Substitutions in a minibinder against an SgcJ/EcaC family oxidoreductase

The target is an SgcJ/EcaC family oxidoreductase from Nocardioides.

Target sequence: MVVLGLVAAALLAWAARGDDASAKPSSQPVVLSGDDATAAVDAAAKAAETIVAVSWQDYDQEVDEAAALMTQDFATKYRATAADIKDAFVADKTVVQARVVAQGVTHATRTEVQALVFLNQYISKDGGDTTYTPYRALVTVIHTQDGWVVSNLDTK

Starting minibinder sequence: DFDFYDDYDYDYEYELEYKVKYSDDDDDDDYYFILNADLGVKSSENPFKKAEKYIKAVAEYLGVSIKNYKLLSKKLLKQ

This is the structural model for those sequences.
């Protein structure tokens, strides 16, 4: 999510005021089979990369593609943020790329997976030098008729 | 350590999976999390040491002490 990369750099006071604690996992065993767990983890990582990676050139389309990986409630929040930053993002000709390098699966059931995701964010403006920004995000995916979708992504 | 340069200038790519056991102060049962990593490493780097940094970062986030961890899978994707 462009908001996560650009907003975290520009709105650190906002992030510091946000969630002050995540609850400890109440129980830890991964209850999924190997294939189910792999699918959920792959979905969480892919969604995180897609949500964060946005280009000024295809901004509206990429926002729509990212929102399609989310629950309706989370997508509403995402779209509001994306609308708020769009003019500056496009004016700066910003490109954000993302790669998940690691993730810790801290909770997994047949319907819900929570993972602490470590991703590298690569930002350039108007074809300039690339800035690298690491992020940690707590990503929650839930299993629906449409597959695994993101219900929450919270930078930490 | 979350070094960014390993994504653009690396010699090998490893997929690693670990089972990480930890304890919670509230009871004596063992708990665990799964750590998956897709790491680019230079020939001078140790992929297992690099993965360990992420294992420790997850434990620190959870506020727990690691008992041990076990490599479940190692795949070399690129040379």
């Amino acid at each position: 999510m462009v908001v996560l990369g650009l907003v975290a750099a520009a709105l650190l006071a906002w992030a510091a005021r946000g969630d002050d604690a995540s609850a400890k996992p109440s129980s830890q065993p991964v209850v999924l089979s190997g294939d189910d767990a792999t699918a959920a983890v792959d979905a969480a990582a892919k969604a995180a990369e897609t949500i964060v990676a946005v280009s000024w050139q295809d901004y509206d389309q990429e926002v729509d593609e990212a929102a399609a990986l989310m629950t309706q409630d989370f997508a509403t929040k995402y779209r509001a943020t994306a609308a708020d930053i769009k003019d500056a993002f496009v004016a700066d000709k910003t490109v954000v790329q993302a790669r998940v390098v690691a993730q810790g699966v801290t909770h997994a059931t047949r319907t819900e997976v929570q993972a602490l995701v470590f991703l590298n964010q690569y930002i350039s403006k108007d074809g300039g030098d690339t800035t690298y920004t690491p992020y940690r995000a707590l990503v929650t995916v839930i299993h629906t008729q449409d597959g695994w979708v993101v219900s929450n992504l919270d930078t930490k | 350590d979350f070094d960014f340069y390993d994504d653009y200038d690396y010699d090998y790519e490893y997929e690693l999976e670990y089972k990480v056991k930890y304890s919670d102060d509230d009871d004596d049962d063992d708990y665990y999390f799964i750590l998956n990593a897709d790491l680019g490493v230079k020939s001078s780097e140790n992929p297992f040491k690099k993965a360990e940094k992420y294992i420790k970062a997850v434990a620190e986030y959870l506020g727990v002490s690691i008992k041990n961890y076990k490599l479940l899978s190692k795949k070399l994707l690129k040379q």

All structures and binding outcomes here are computed predictions, with nothing measured at the bench.

1. The variant with Glu13 to Arg, Leu35 to Phe and Ala37 to Val shows greatly reduced predicted binding compared with the starting design, the first template. On the binder's second strand, Phe35 settles against target Ala102 and Gln103, while Val37 keeps alanine's contact with Ala102. On the first strand, Arg13 replaces a salt bridge to target Arg99 with a nearby like charge. Binder Asp38 also loses its backbone hydrogen bond to Arg99, so the branched valine next door may disturb the strand, though no substitution is isolated.

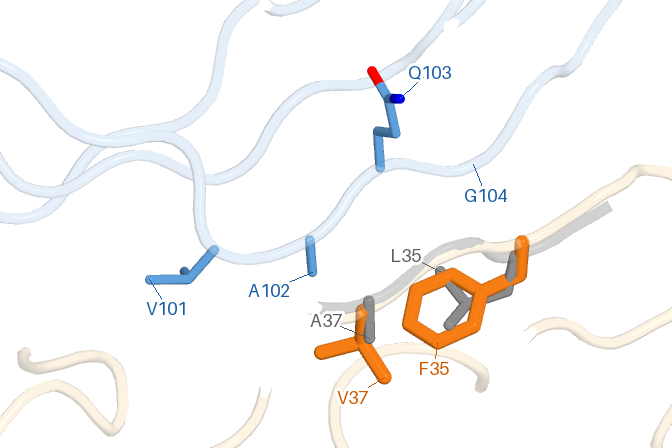
Leu35 to Phe and Ala37 to Val beside target Val101 through Gln103 and Gly104, with old side chains gray, new ones orange and target residues blue. Only one of the repeated predictions is pictured each time, with dashes for its possible hydrogen bonds; the description keeps to bonds found in a majority of the models.

2. Should the binder carry Tyr5 to Ser, Leu35 to Phe and Asn36 to Lys, its affinity is predicted to rise. Lys36 keeps the backbone hydrogen bond to target Gln103, and its long, positive side chain adds a salt bridge to target Asp42. Phe35 lies against target Ala102 and Gln103, whereas leucine only grazes the surface. Ser5 makes no lasting contact, and binder Glu13 loses its salt bridge. The strand substitutions are the likeliest contributors, and all three enter the template.

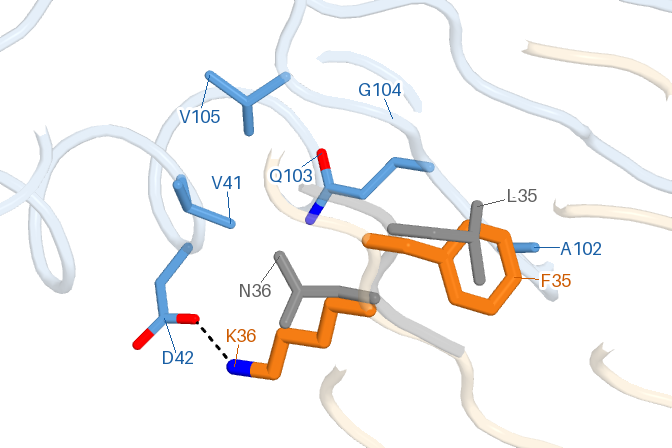
Asn36 to Lys and Leu35 to Phe, with target Asp42, Ala102 and Gln103.

3. Given Phe2 to Tyr, Tyr8 to Arg and Lys36 to Asn, the variant is expected to roughly equal the template in binding. Asn36 gives up the salt bridge to target Asp42. In the binder's N-terminal loop, however, Tyr2 reaches target Phe118, and Arg8 hydrogen bonds to target Gln97 while still resting on Tyr122. These gains, with the return of the binder's Glu13 salt bridge, may offset the loss. The template stays as it is.

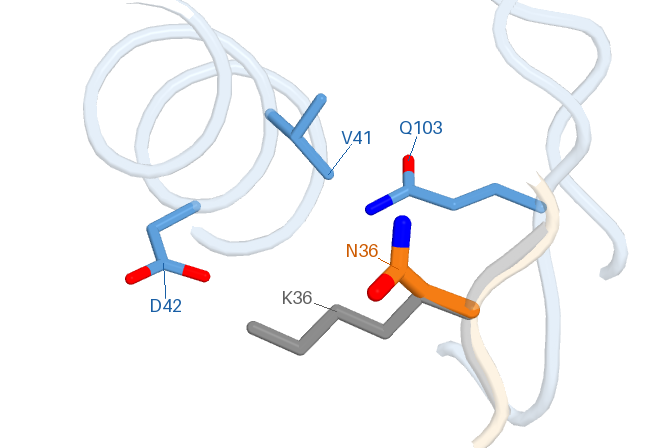
Lys36 to Asn, with target Val41, Asp42 and Gln103.

4. The Lys36 to Asn and Ala37 to Gly variant shows reduced predicted binding. The bridge to target Asp42 goes again, and glycine lacks the methyl group that sits on target Ala102. Binder Asp7 and Asp38 also lose their salt bridges to target Arg99, although Glu13 regains its own. Glycine is a poor strand former, so it may loosen this stretch of the binder.

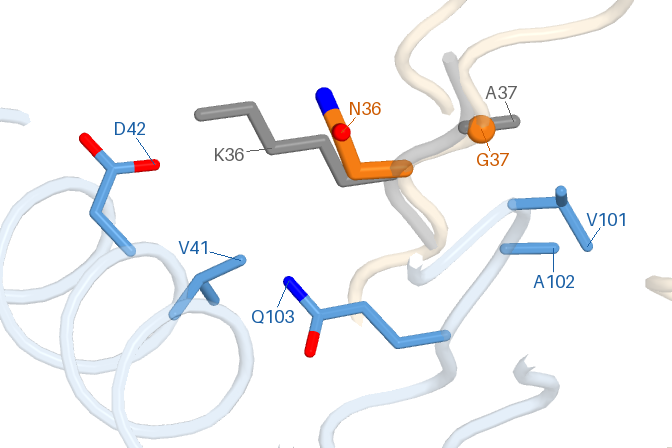
Lys36 to Asn and Ala37 to Gly, with target Asp42, Val101, Ala102 and Gln103.

5. If the binder carries Tyr8 to Asp, Gly40 to Pro and Leu62 to Lys, its modelled affinity holds about steady. Asp8 lets go of target Tyr122, while Pro40 leans on target Arg99. In the binder's helix, Lys62 still lies against target Thr106, as lysine's long hydrocarbon stem allows, and adds a hydrogen bond to its backbone. The binder shifts position, and its Asp38 loses the bridge to Arg99. Gains and losses appear to cancel, and nothing is carried forward.

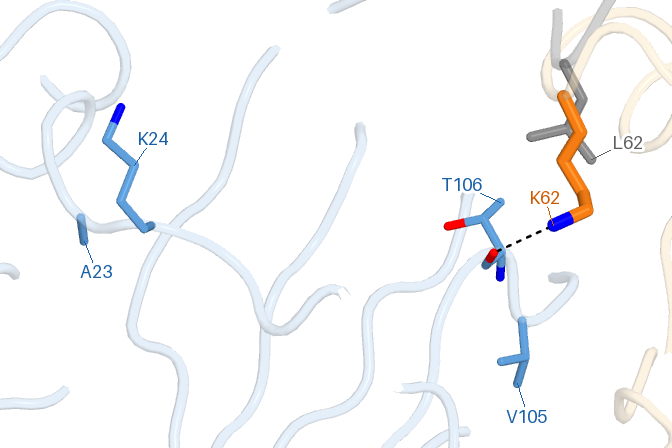
Leu62 to Lys, with target Ala23, Lys24, Val105 and Thr106.

6. Given Phe35 to His and Lys36 to His, the variant is expected to fall far short of the template in binding. His35 touches target Gly104 in place of Ala102 and Gln103. His36 keeps the backbone bond to target Gln103 but forms no bridge to Asp42. Histidine is more polar than phenylalanine and, unlike lysine, mostly uncharged, so the pair probably weakens packing and charge pairing together.

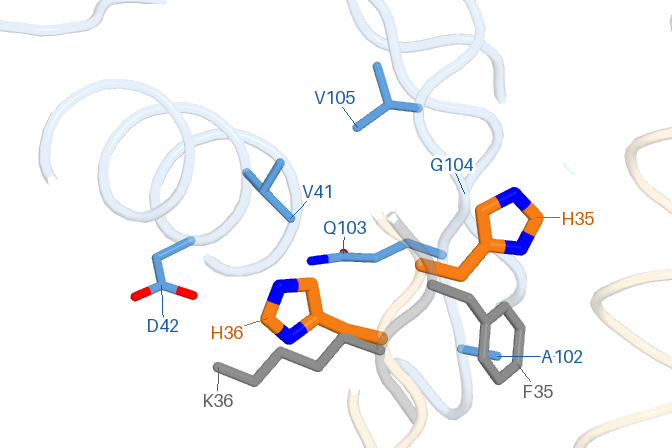
Phe35 to His and Lys36 to His, with target Asp42, Ala102, Gln103 and Gly104.

7. The Asp3 to Pro and Leu62 to Met variant shows essentially unchanged predicted binding. Pro3 only brushes target Phe118. Met62 keeps leucine's contact with target Thr106 and extends to Pro25, as a flexible hydrophobic side chain can. The binder's loop trades contacts: Phe2 gains target Pro134 and Tyr135, while Phe4 leaves target Tyr132 and Asp7 loses its hydrogen bond to target Tyr122. Neither substitution is kept.

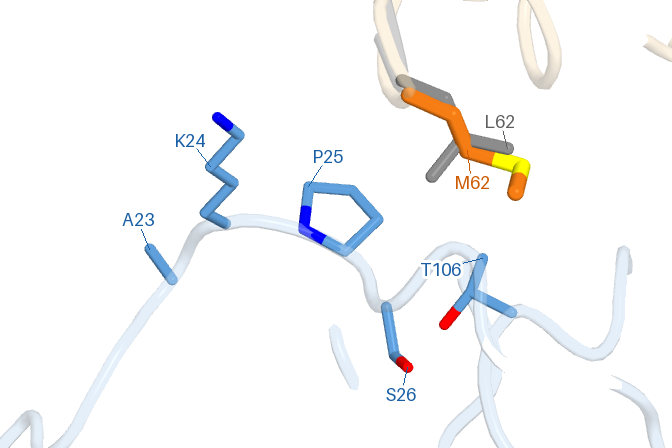
Leu62 to Met, with target Pro25, Ser26 and Thr106.

8. Should the binder carry Asp7 to Phe, Ile34 to Trp and Phe35 to Tyr, its affinity is predicted to fall sharply. In the template, Asp7 makes polar contacts with target Arg99, Asn120 and Tyr122, Ile34 sits against target Leu32 and Val105, and Phe35 covers target Ala102 and Gln103. Every replacement is larger, so crowding is plausible. The variant cannot be placed reliably on the target, however, leaving no new contacts to explain the drop.

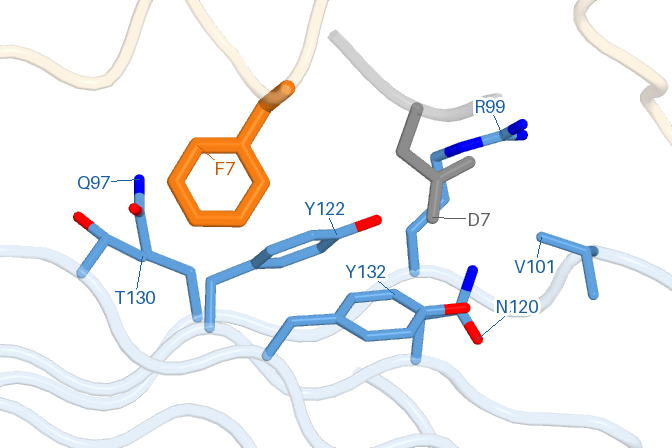
Asp7 to Phe, with the variant laid onto the template's pose near target Arg99, Asn120 and Tyr122.

9. With Phe4 to Leu and Tyr54 to Phe, the variant is expected to bind less well than the template. Leu4 fails to hold the contact that the aromatic ring makes with target Tyr132. In the helix, Phe54 covers target Val101, Ala102 and Phe118 just as tyrosine does, although binder Tyr61 slips off target Leu138. Losing the ring at position 4 may be the cost, but the missing hydroxyl at 54 cannot be ruled out.

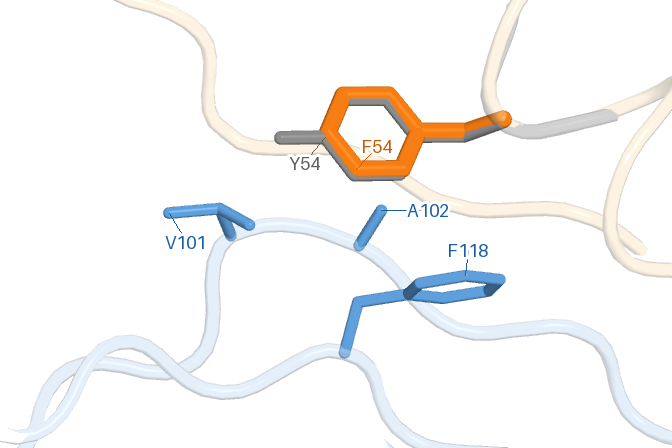
Tyr54 to Phe, with target Val101, Ala102 and Phe118.

10. The Lys36 to Arg and Ala57 to Glu variant shows weaker computed binding. Locally, both look useful: Arg36 keeps the bridge to target Asp42 and touches Val41, while Glu57 stays on target Phe118 and pairs with Arg136. Elsewhere, binder Phe4 leaves target Tyr132, Asp7 loses its bond to target Asn120, and Asp38 its bridge to target Arg99. Those losses, or the cost of placing a charge against an aromatic ring, may outweigh the new salt bridge.

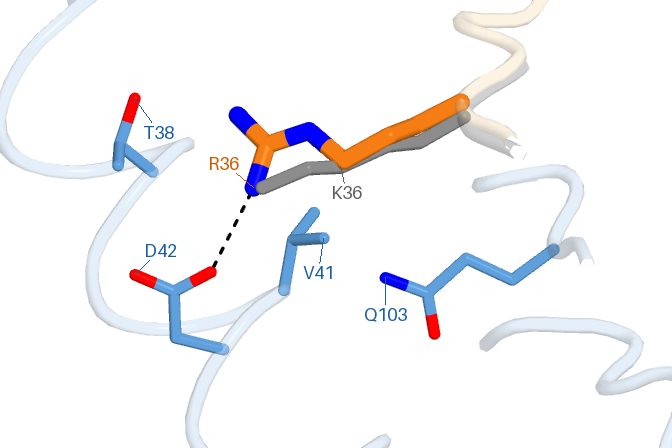
Lys36 to Arg, with target Thr38, Val41, Asp42 and Gln103.

11. If the binder carries Tyr32 to Phe, Ala37 to Tyr and Asp38 to Leu, its predicted affinity drops steeply. Phe32, lacking the hydroxyl, loses the hydrogen bonds to the backbone of target Val30 and Leu32. Tyr37 only skims target Val101 and Ala102 despite its size. Leu38 gives up both the polar contacts with target Arg99 and the backbone pairing with Val101. The binder moves and its loop sheds contacts, suggesting that this strand helps position the rest.

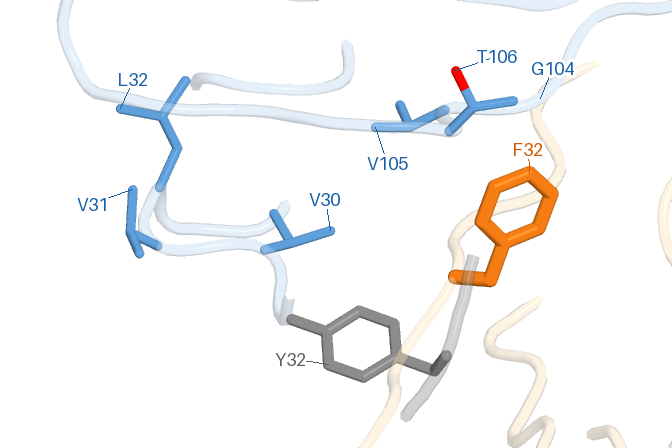
Tyr32 to Phe, with target Val30, Leu32 and Val105.

12. Given Phe35 to Arg, Ala37 to Phe and Val58 to Ala, the variant is expected to trail the template in binding by a wide margin. No dependable bound arrangement emerges, so any explanation rests on the old contacts. Arginine would bring charge to the packing around target Ala102 and Gln103, phenylalanine would put a ring where a methyl group fits, and alanine would reach less far toward target Gly104 and Phe118.

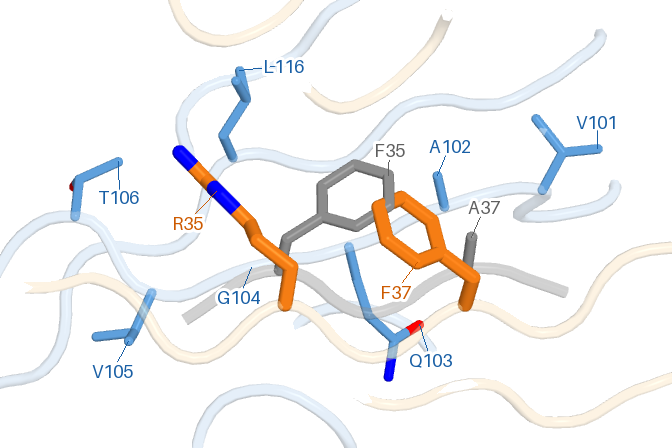
Phe35 to Arg and Ala37 to Phe, with target Val101, Ala102, Gln103 and Gly104.

13. The Phe4 to Leu and Leu39 to Gln variant shows much weaker predicted binding. This time Leu4 does stay on target Tyr132, and Gln39 adds a hydrogen bond to the backbone of target Val101, which leucine scarcely reaches. The contacts do not explain so large a drop. Both Leu4 variants fare poorly, which hints at a preference for phenylalanine, although each includes another substitution.

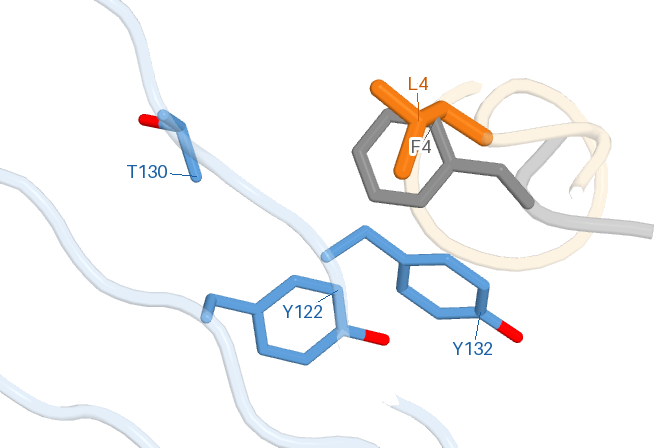
Phe4 to Leu, with target Tyr122, Thr130 and Tyr132.

14. Should the binder carry Tyr8 to Ile and Tyr31 to Lys, its affinity is predicted to stay about level. Ile8 takes over the contact with target Tyr122, so an aromatic ring seems unnecessary there. Lys31 gives up tyrosine's packing against target Gln28 and merely grazes Ser27, apparently at little cost. The template is retained.

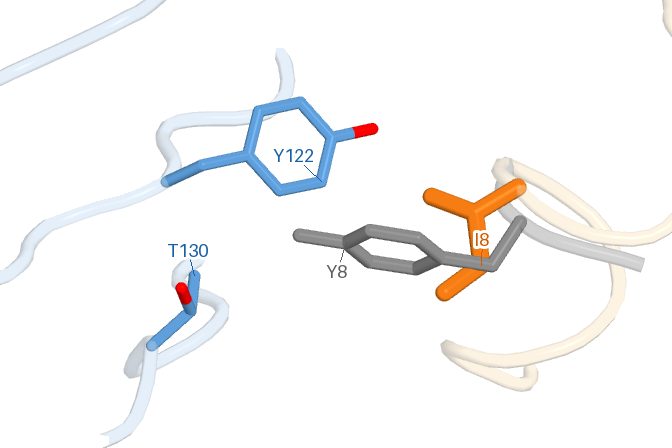
Tyr8 to Ile, with target Tyr122 and Thr130.

15. Given Asp24 to Lys and Val58 to His, the variant is expected to surpass the template in binding. Binder Lys24 hydrogen bonds from its loop to the backbone of target Ser27, whereas aspartate has no stable partner. In the helix, His58 stays on target Gly104, trades Phe118 for Leu116, and bonds to the Val105 backbone, which valine's side chain cannot do. Binder Phe35 now reaches target Phe118 and the Glu13 bridge returns, while Ile34 loses its backbone pairing with target Val105 and Ala37 its contact with target Ala102. Either new hydrogen bond could contribute, and both substitutions enter the template.

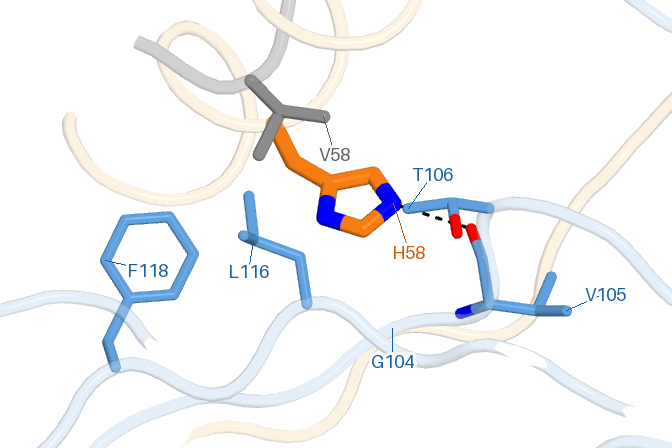
Val58 to His, with target Gly104, Val105, Leu116 and Phe118.

16. The variant with Asp7 to Trp, Glu13 to Arg and Leu77 to Val shows about the same predicted binding as the new template. Trp7 exchanges a hydrogen bond to target Asn120 for packing against target Arg99 and Tyr122. Arg13 again puts a like charge near Arg99, and position 77, on the binder's third strand, has no steady contact either way. The Glu13 bridge may be dispensable, or tryptophan's broad ring may compensate. None of these substitutions is kept.

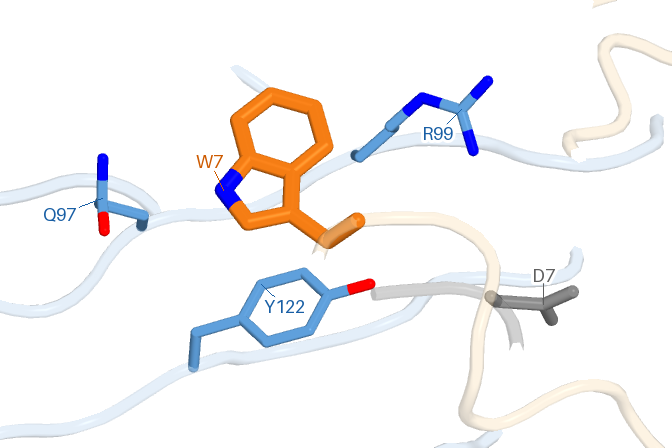
Asp7 to Trp, with the template laid onto the variant's pose near target Gln97, Arg99 and Tyr122.

The best design overall is variant 15, which carries Tyr5 to Ser, Asp24 to Lys, Leu35 to Phe, Asn36 to Lys and Val58 to His. It is predicted to bind better than the start, with a confidently modelled interface.

Final sequence: DFDFSDDYDYDYEYELEYKVKYSKDDDDDDYYFIFKADLGVKSSENPFKKAEKYIKAHAEYLGVSIKNYKLLSKKLLKQ

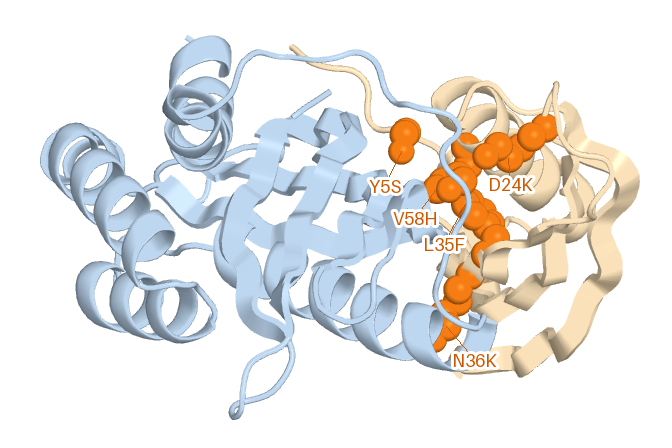
The final complex, with the target pale blue, the binder pale orange and side chains that differ from the start as orange spheres.

The predictions favor a binder strand paired with the target backbone at Val101 and Gln103. Along it, they favor Phe35 for hydrophobic packing around target Ala102, Lys36 facing target Asp42, a small alanine at 37, and Asp38 facing target Arg99. In the binder's helix, Tyr54 and Ala57 cover target Phe118, while His58 combines packing with a hydrogen bond to the target backbone. Binder Lys24 and Tyr32 also bond to target backbone, and an aromatic Phe4 appears to suit target Tyr132. Binder positions 8, 31 and 62 seem tolerant.

The predictions disfavor variants with glycine or anything larger than alanine at 37, more polar residues at 35, leucine at 4, or nonpolar replacements at both 32 and 38. An extra salt bridge is no guarantee of better predicted binding. Because every variant combines substitutions, these preferences at individual positions remain inferences.